Biochemist: Which surface does this minibinder cover on its target, a bacterial capsular polysaccharide biosynthesis protein?

The target is: MNSETLKNKLKPIVYPIINFIPRRRLKNKNFTIICDNCWAGKVYQELGLPYQTPFVGLFVFSPDYIKMLKNLKYYLSGDIPLKFVKESKYIEDFDNAYPLALLDDIELHFLHYADEEEASQKWHRRLARIHWDNLYFKFNDNDACTYELMKEFEGLPYKSKVIFSSKNYSDLPSLVHFKSAEKQGYVGVDLKTYHRYFNAVTWLNKGGEDLTK

The 94-residue starting binder is: GLSRRQRRRARKFVPFLIAALLVFKEYKAKNPGRSDRDDEDFRGALFLAAMALAAEEGAYDGSEQGHEDLKNAYEEVVKNNPNASEEEVEAMFR

In silico complex, binder last:
């Protein structure tokens, strides 16, 4: 049997195996996930991609996150210097275990950063990596979230939205119910559990919001 | 490099190694933005497929020695000599 015949027999075998590698099914590697916690960084890591979002190793409380999304181009313009602070409007007696910054009037909690210089440098560097023509928006029910804030998120004029929720609200089309988190009342560390409920590649292949127009 | 004994034991796999190399070359041509990790994952899937095909065609007997022989020869061709011609691969196992 010649090599060309064997090649043609081999391809139908190899490609189904490859299709289980999520990166292979991804149509467009140039995307930005706007995210309220560390989940976006995990997605890029699992796909073997460089971080193309500033939302890495940090989290944002839900009221601040919604405020940011309502004026996204302003907050992510690159023109706002970070002001590092020692007190939080959400955490009573903040212990300063990680750098906390104000981006104008919203708090960025740099949970996985060693110091302010690292946090500032990586935040501004990663802002330059945003793909404004292919944006995806992820929210969860941690960190001062309310049903009203979920409704505000749902009503934002962005098509590529997902809400990770411990509670199943049938009036929220973007909601993904994390059934295992229902008793707890919030999804928690969703980067560890989301695979049971949500296929990131399928979502990323639907096409993101284009804000360059 | 393979020893003389390793090359002799792997000669029966040569048509499958060449087929795999041709598939890998086509993959590289169709995926210019690929990473080293992408290549490693593809080579892994391609090895499993080559082994399955060699078994279907009767060249791989399922033995532990056969598995080692195929794996070592596959890595020498597809990983270590990804740009080799068919003639060069044949020469490697003469």
């Amino acid at each position: 049997m010649n090599s060309e015949t064997l090649k043609n027999k081999l391809k139908p075998i190899v490609y189904p195996i490859i299709n289980f590698i999520p990166r292979r099914r991804l149509k467009n590697k140039n995307f930005t996930i706007i995210c309220d916690n560390c989940w976006a960084g995990k997605v890029y890591q699992e796909l073997g991609l460089p971080y193309q979002t500033p939302f890495v190793g940090l989290f944002v409380f839900s009221p601040d996150y919604i405020k940011m999304l309502k004026n996204l181009k302003y907050y992510l313009s690159g023109d706002i210097p970070l002001k590092f602070v020692k007190e939080s409007k959400y955490i009573e007696d903040f212990d300063n275990a990680y750098p906390l910054a104000l981006l104008d009037d919203i708090e960025l909690h740099f949970l996985h950063y060693a110091d302010e210089e690292e946090a500032s440098q990586k935040w501004h560097r990663r802002l330059a990596r945003i793909h404004w023509d292919n944006l995806y928006f992820k929210f969860n029910d941690n960190d001062a979230c309310t049903y009203e804030l979920m409704k505000e998120f749902e009503g934002l004029p962005y098509k590529s939205k997902v809400i990770f929720s411990s509670k199943n609200y049938s009036d929220l089309p973007s909601l993904v119910h994390f059934k295992s988190a229902e008793k707890q009342g919030y999804v928690g560390v969703d980067l560890k559990t989301y695979h049971r409920y949500f296929n990131a590649v399928t979502w990323l292949n639907k096409g993101g919001e284009d804000l360059t127009k | 490099g393979l020893s003389r004994r390793q090359r002799r034991r792997a000669r029966k796999f040569v048509p499958f190694l060449i087929a795999a190399l041709l598939v890998f070359k086509e993959y590289k041509a169709k995926n210019p933005g690929r990473s080293d990790r992408d290549d490693e994952d593809f080579r892994g899937a391609l090895f499993l497929a080559a082994m399955a095909l060699a078994a279907e065609e009767g060249a791989y007997d399922g033995s532990e020695q056969g598995h080692e022989d195929l794996k070592n020869a596959y890595e020498e061709v597809v990983k270590n000599n990804p740009n080799a011609s068919e003639e060069e691969v044949e020469a490697m196992f003469r």

Structural biologist: Mainly the target's N-terminal helical stretch. The binder's first two helices cover a hydrophobic strip of target residues, including Leu6, Leu10, Ile13, Val14 and Ile18, bordered by lysines. All structures and binding outcomes here are computed predictions, not measurements.

Biochemist: Consider the binder changes alanine 19 to threonine and aspartate 41 to methionine. Do they raise, lower or preserve binding?

Structural biologist: They lower predicted binding. Ala19 sits against target Leu6 and Lys7, and Asp41 against target Ile21. The variant cannot be placed reliably, so crowding by the branched threonine is only a guess.

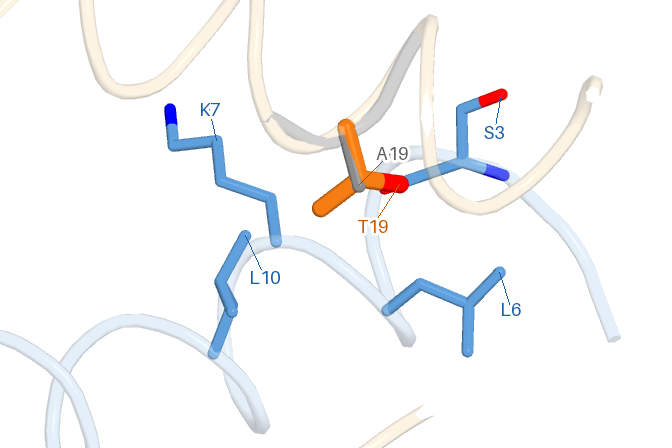
Alanine 19 to threonine, overlaid on the earlier pose near target Leu6 and Lys7, with the old side chain gray, the new orange and target residues blue. Here and below, any dashes link polar atoms that lie close in one sampled model; a bond that most other predictions lack is treated as absent in the text.

Biochemist: Would one anticipate weaker binding with valine 23 to aspartate, alanine 49 to tyrosine and alanine 52 to isoleucine?

Structural biologist: Yes, much weaker binding is expected. Val23 touches target Lys7, Leu10 and Lys11, Ala49 meets target Ile13 and Val14, and Ala52 grazes that Ile13. No dependable pose emerges, but charge and bulk may both fit this strip poorly.

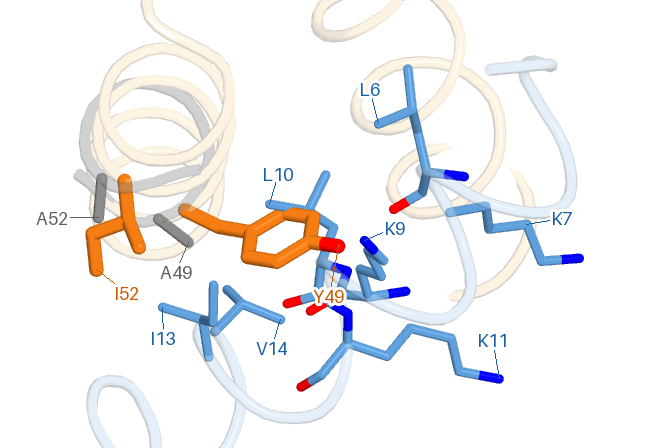
Alanine 49 to tyrosine and alanine 52 to isoleucine, overlaid on the earlier pose near target Ile13 and Val14.

Biochemist: Is binding lower or higher after alanine 45 to isoleucine and leucine 53 to tryptophan?

Structural biologist: Lower, by prediction. Ala45 rests on target Ile17 and Ile18, and Leu53 among target Leu6, Lys9, Leu10 and Ile13. Larger side chains may overfill these sites, though their placement is uncertain.

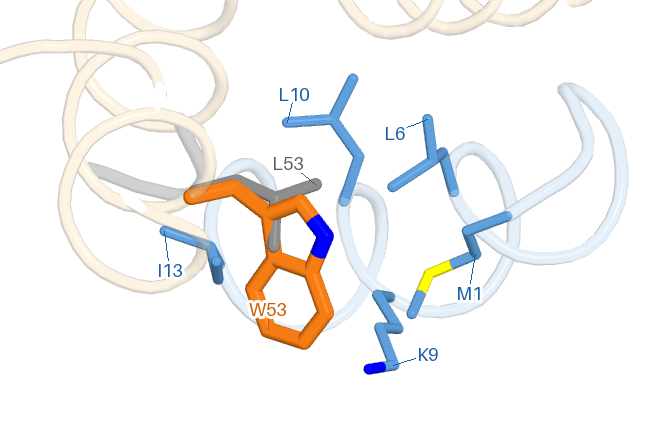
Leucine 53 to tryptophan, overlaid on the earlier pose near target Leu6, Lys9 and Leu10.

Biochemist: Do glutamate 57 to glutamine and lysine 71 to histidine undermine what the starting design does well?

Structural biologist: No, they build on it, with a large predicted gain, and this becomes the current lead. Gln57 still touches target Met1 but gives up the salt bridge to target Lys9. In the binder's third helix, Lys71 has no steady partner, whereas His71 hydrogen-bonds to the target's Gly48 backbone and rests on its Leu49 and Pro50. The binder also shifts, pairing its Asp41 with target Arg24. Anchoring the Gly48 loop plausibly helps, but neither change is tested alone.

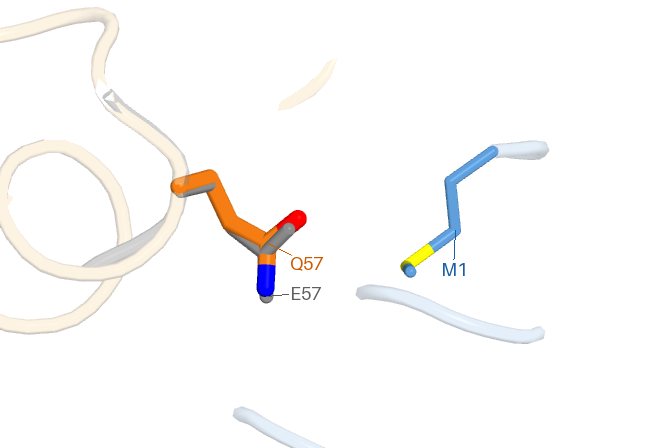
Glutamate 57 to glutamine near target Met1, with the old binder overlaid on the new pose.

Biochemist: Is a variant with phenylalanine 47 to serine and alanine 49 to arginine going to bind worse than the current lead?

Structural biologist: Yes, it is predicted to bind far worse, with no trustworthy pose. Serine probably forfeits Phe47's contact with target Gly48, while arginine brings bulk and charge where Ala49 meets target Ile13 and Val14.

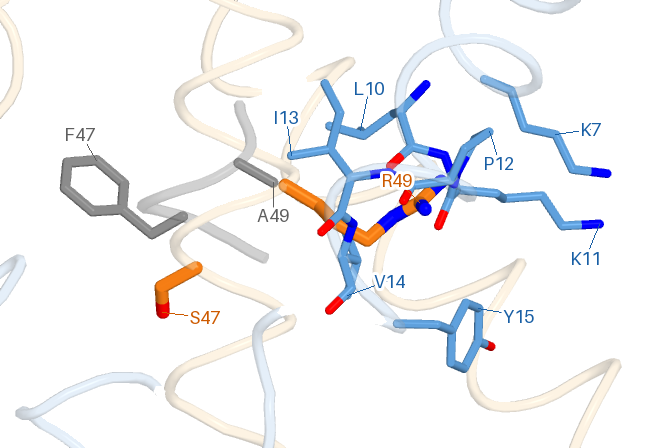
Alanine 49 to arginine and phenylalanine 47 to serine, overlaid on the earlier pose with target Leu10, Ile13 and Val14.

Biochemist: What happens with phenylalanine 16 to tyrosine and alanine 45 to tyrosine?

Structural biologist: Predicted binding falls sharply. Tyr16 keeps the contact with target Leu6. Tyr45 reaches beyond target Ile18 to Ile21 and Arg24, and that arginine loses its salt bridge to binder Asp41. The ring may be displacing a useful interaction.

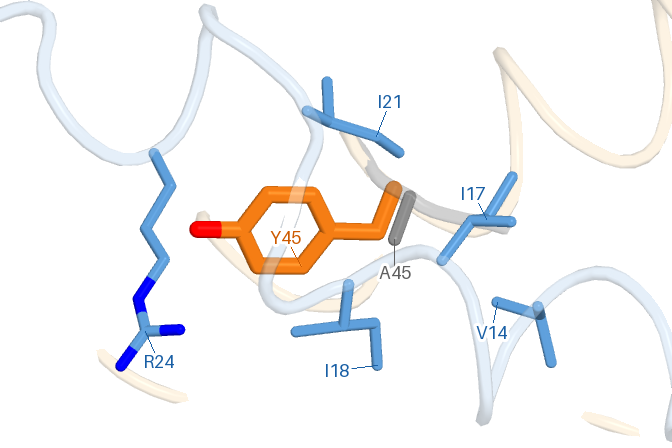
Alanine 45 to tyrosine beside target Ile18, Ile21 and Arg24.

Biochemist: Consider glutamate 26 to glutamine and histidine 67 to phenylalanine. Is binding raised, lowered or preserved?

Structural biologist: Raised, in the prediction, so both join the current lead. Gln26 trades salt bridges with target Lys7 and Lys11 for a hydrogen bond to the latter. Phe67 loses histidine's hydrogen bond to the target's Leu49 backbone but lies against its Gln45, Leu49 and Tyr51. Binder Lys30 no longer sits close to target Lys11, possibly easing repulsion; otherwise the contacts explain little.

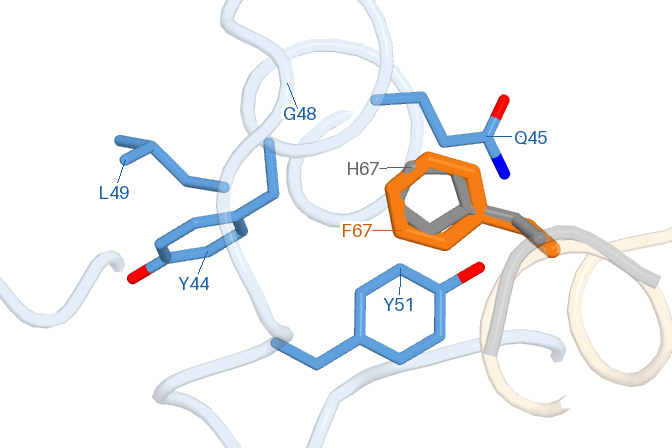
Histidine 67 to phenylalanine beside target Gln45, Leu49 and Tyr51.

Biochemist: Would one anticipate weaker binding from alanine 19 to leucine, glutamine 26 to histidine and glutamine 65 to leucine?

Structural biologist: Yes, far weaker binding is expected. The glutamines' hydrogen bonds to target Lys11 and Lys122 disappear, leaving His26 against target Lys7 and Leu65 against target Tyr113 and Lys122. Leu19 reaches target Leu10, but neighbouring binder residues Phe16, Ile18 and Val23 lose contacts, suggesting that the first helix is wedged outward.

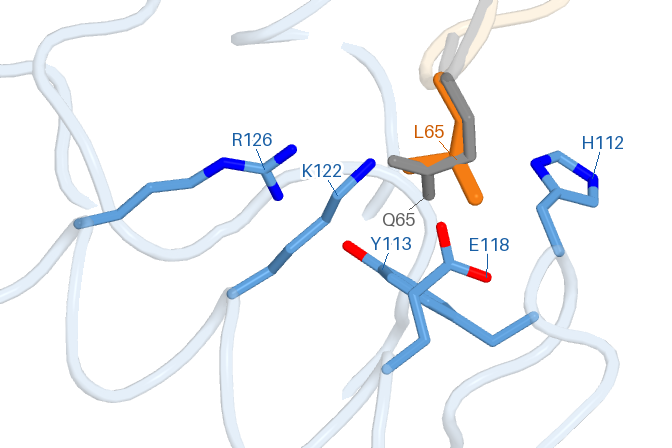
Glutamine 65 to leucine beside target Tyr113 and Lys122.

Biochemist: Is binding lower or higher after leucine 22 to arginine, methionine 51 to arginine and phenylalanine 67 to histidine?

Structural biologist: Higher, as modelled, and all three enter the current lead. Arg22 keeps leucine's contact with target Lys7, adding a hydrogen bond to target Ser3 and a salt bridge to target Glu4. Where Met51 only brushes target Gln45, Arg51 hydrogen-bonds to its backbone. His67 regains its bond to the target's Leu49 backbone. These polar links may share the credit.

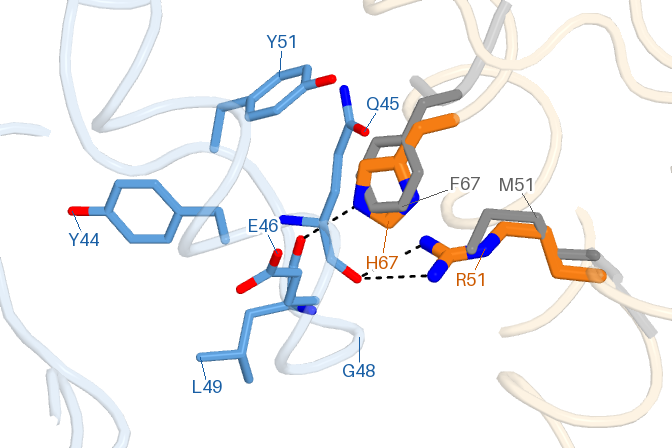
Phenylalanine 67 to histidine and methionine 51 to arginine beside target Gln45, Leu49 and Tyr51.

Biochemist: Do alanine 19 to methionine, arginine 22 to proline and glutamate 86 to methionine undermine the current lead?

Structural biologist: Yes, they weaken predicted binding. Pro22 loses the links to target Ser3 and Glu4 and may distort its helix. Met19 exchanges target Lys7 for Leu10, and binder Gln26 loses its hydrogen bond. Binder position 86 has little contact either way.

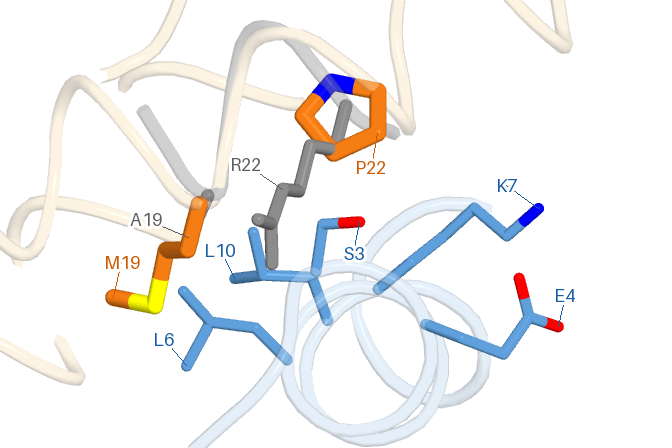
Alanine 19 to methionine and arginine 22 to proline near target Ser3, Glu4, Lys7 and Leu10.

Biochemist: Is the variant with serine 63 to valine and histidine 71 to methionine going to bind worse?

Structural biologist: Yes, much worse, by prediction. Binder position 63 only skims the target in either form. Met71 still touches the target loop but loses the hydrogen bond to its Gly48 and the contact with its Pro50, which seems the likelier cause.

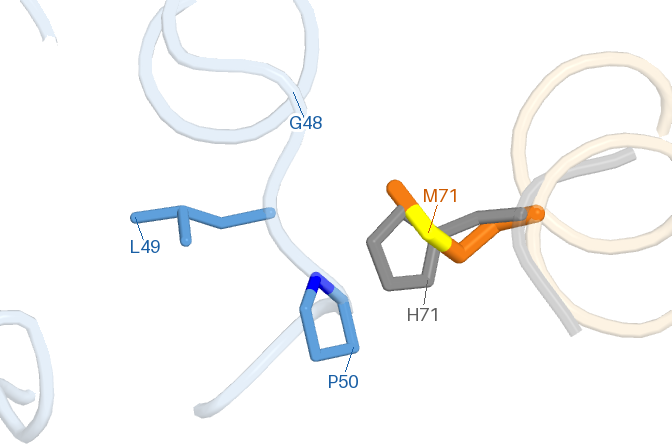
Histidine 71 to methionine beside target Gly48, Leu49 and Pro50.

Biochemist: What happens in the round with glutamate 40 to aspartate and phenylalanine 42 to histidine?

Structural biologist: Binding is expected to go down. Asp40 keeps the salt bridge to target Lys29 and adds one to target Arg23. His42 retains target Tyr15 and Ile18 but loses Val14. The extra charge pair perhaps cannot repay the poorer hydrophobic cover.

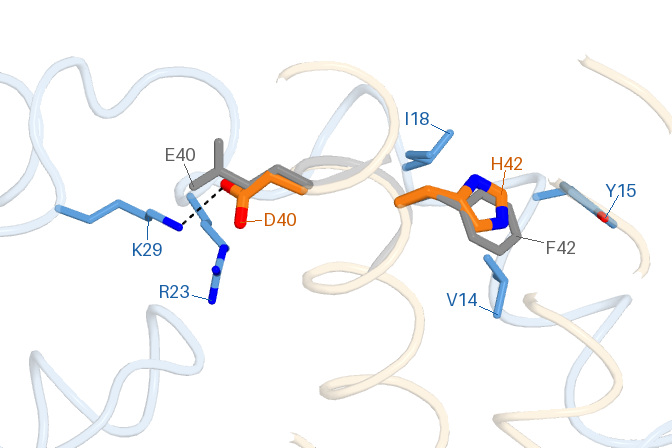
Phenylalanine 42 to histidine and glutamate 40 to aspartate near target Val14, Tyr15, Arg23 and Lys29.

Biochemist: Consider alanine 19 to arginine, glycine 62 to aspartate and histidine 67 to aspartate. Does binding rise, fall or hold?

Structural biologist: Computed binding falls steeply. Arg19 loses alanine's hold on target Leu6 and Lys7, and binder Arg22 loses its salt bridge. Asp67 keeps only target Gln45, abandoning the adjoining loop. Asp62 gains a backbone hydrogen bond to that glutamine, apparently too little to compensate.

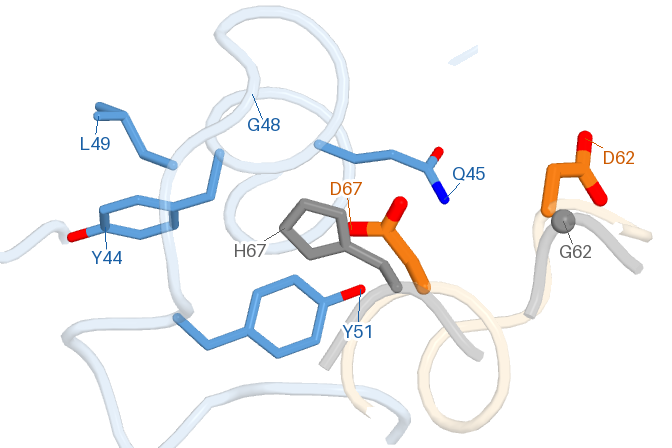
Histidine 67 to aspartate and glycine 62 to aspartate near target Gln45, Leu49 and Tyr51.

Biochemist: Would one anticipate weaker binding with alanine 45 to methionine and histidine 67 to glutamate?

Structural biologist: Yes, a large loss is predicted. Met45 meets target Phe20 instead of Ile18, and binder Phe42 loses target Tyr15. Glu67 touches target Gln45 and Tyr51 but loses the backbone hydrogen bond, plausibly because a carboxylate cannot donate one. Either change could be responsible.

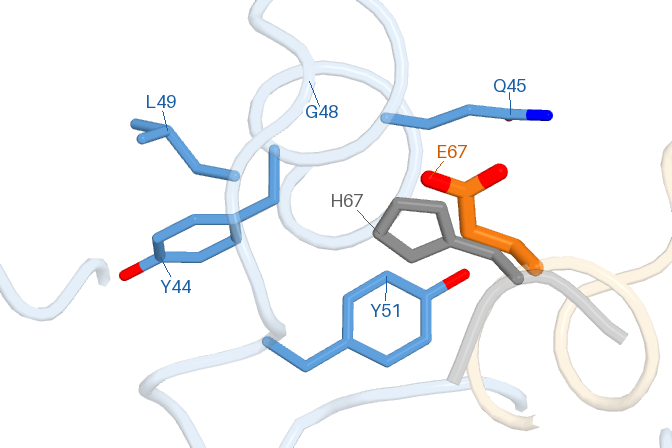
Histidine 67 to glutamate near target Gln45, Leu49 and Tyr51.

Biochemist: Is binding lower or higher after proline 15 to leucine and leucine 46 to glutamate?

Structural biologist: Far lower, as predicted, and the pose is uncertain. Pro15 only grazes the target's N-terminus, whereas Leu46 sits on target Leu10 and Val14, where burying a charge is probably costly.

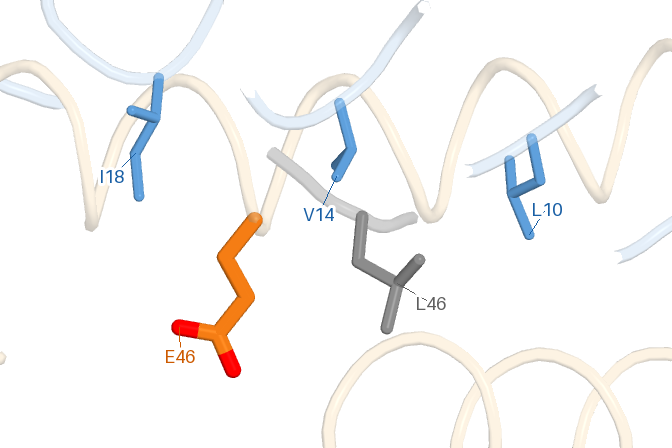
Leucine 46 to glutamate, overlaid on the earlier pose near target Leu10, Val14 and Ile18.

Biochemist: Which design comes out best overall?

Structural biologist: The lead from the ninth round, predicted to bind far better than the start. It carries Arg22, Gln26, Arg51, Gln57 and His71, with His67 restored.

Its sequence is: GLSRRQRRRARKFVPFLIAALRVFKQYKAKNPGRSDRDDEDFRGALFLAARALAAEQGAYDGSEQGHEDLHNAYEEVVKNNPNASEEEVEAMFR

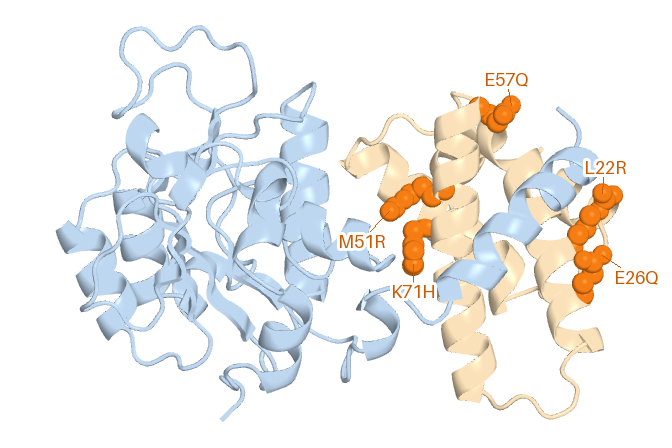
The final complex, with the target pale blue, the binder pale orange and side chains that differ from the start as orange spheres.

Biochemist: So what does this target want from a binder?

Structural biologist: The changes come in groups, so individual preferences are inferences. The predictions favor hydrophobic binder residues Val23, Phe42, Leu46 and Leu53 over the target's helical strip, with small alanines at 19, 45 and 49. Against the target loop from Gly48 to Tyr51, they favor a hydrogen-bonding histidine at binder position 71 and a ring, histidine or phenylalanine, at 67. Around the rim, they favor polar partners such as binder Arg22, Gln26, Asp41, Arg51 and Gln65. They disfavor enlarging those alanines, putting charge on the hydrophobic strip, and placing an acid at 67.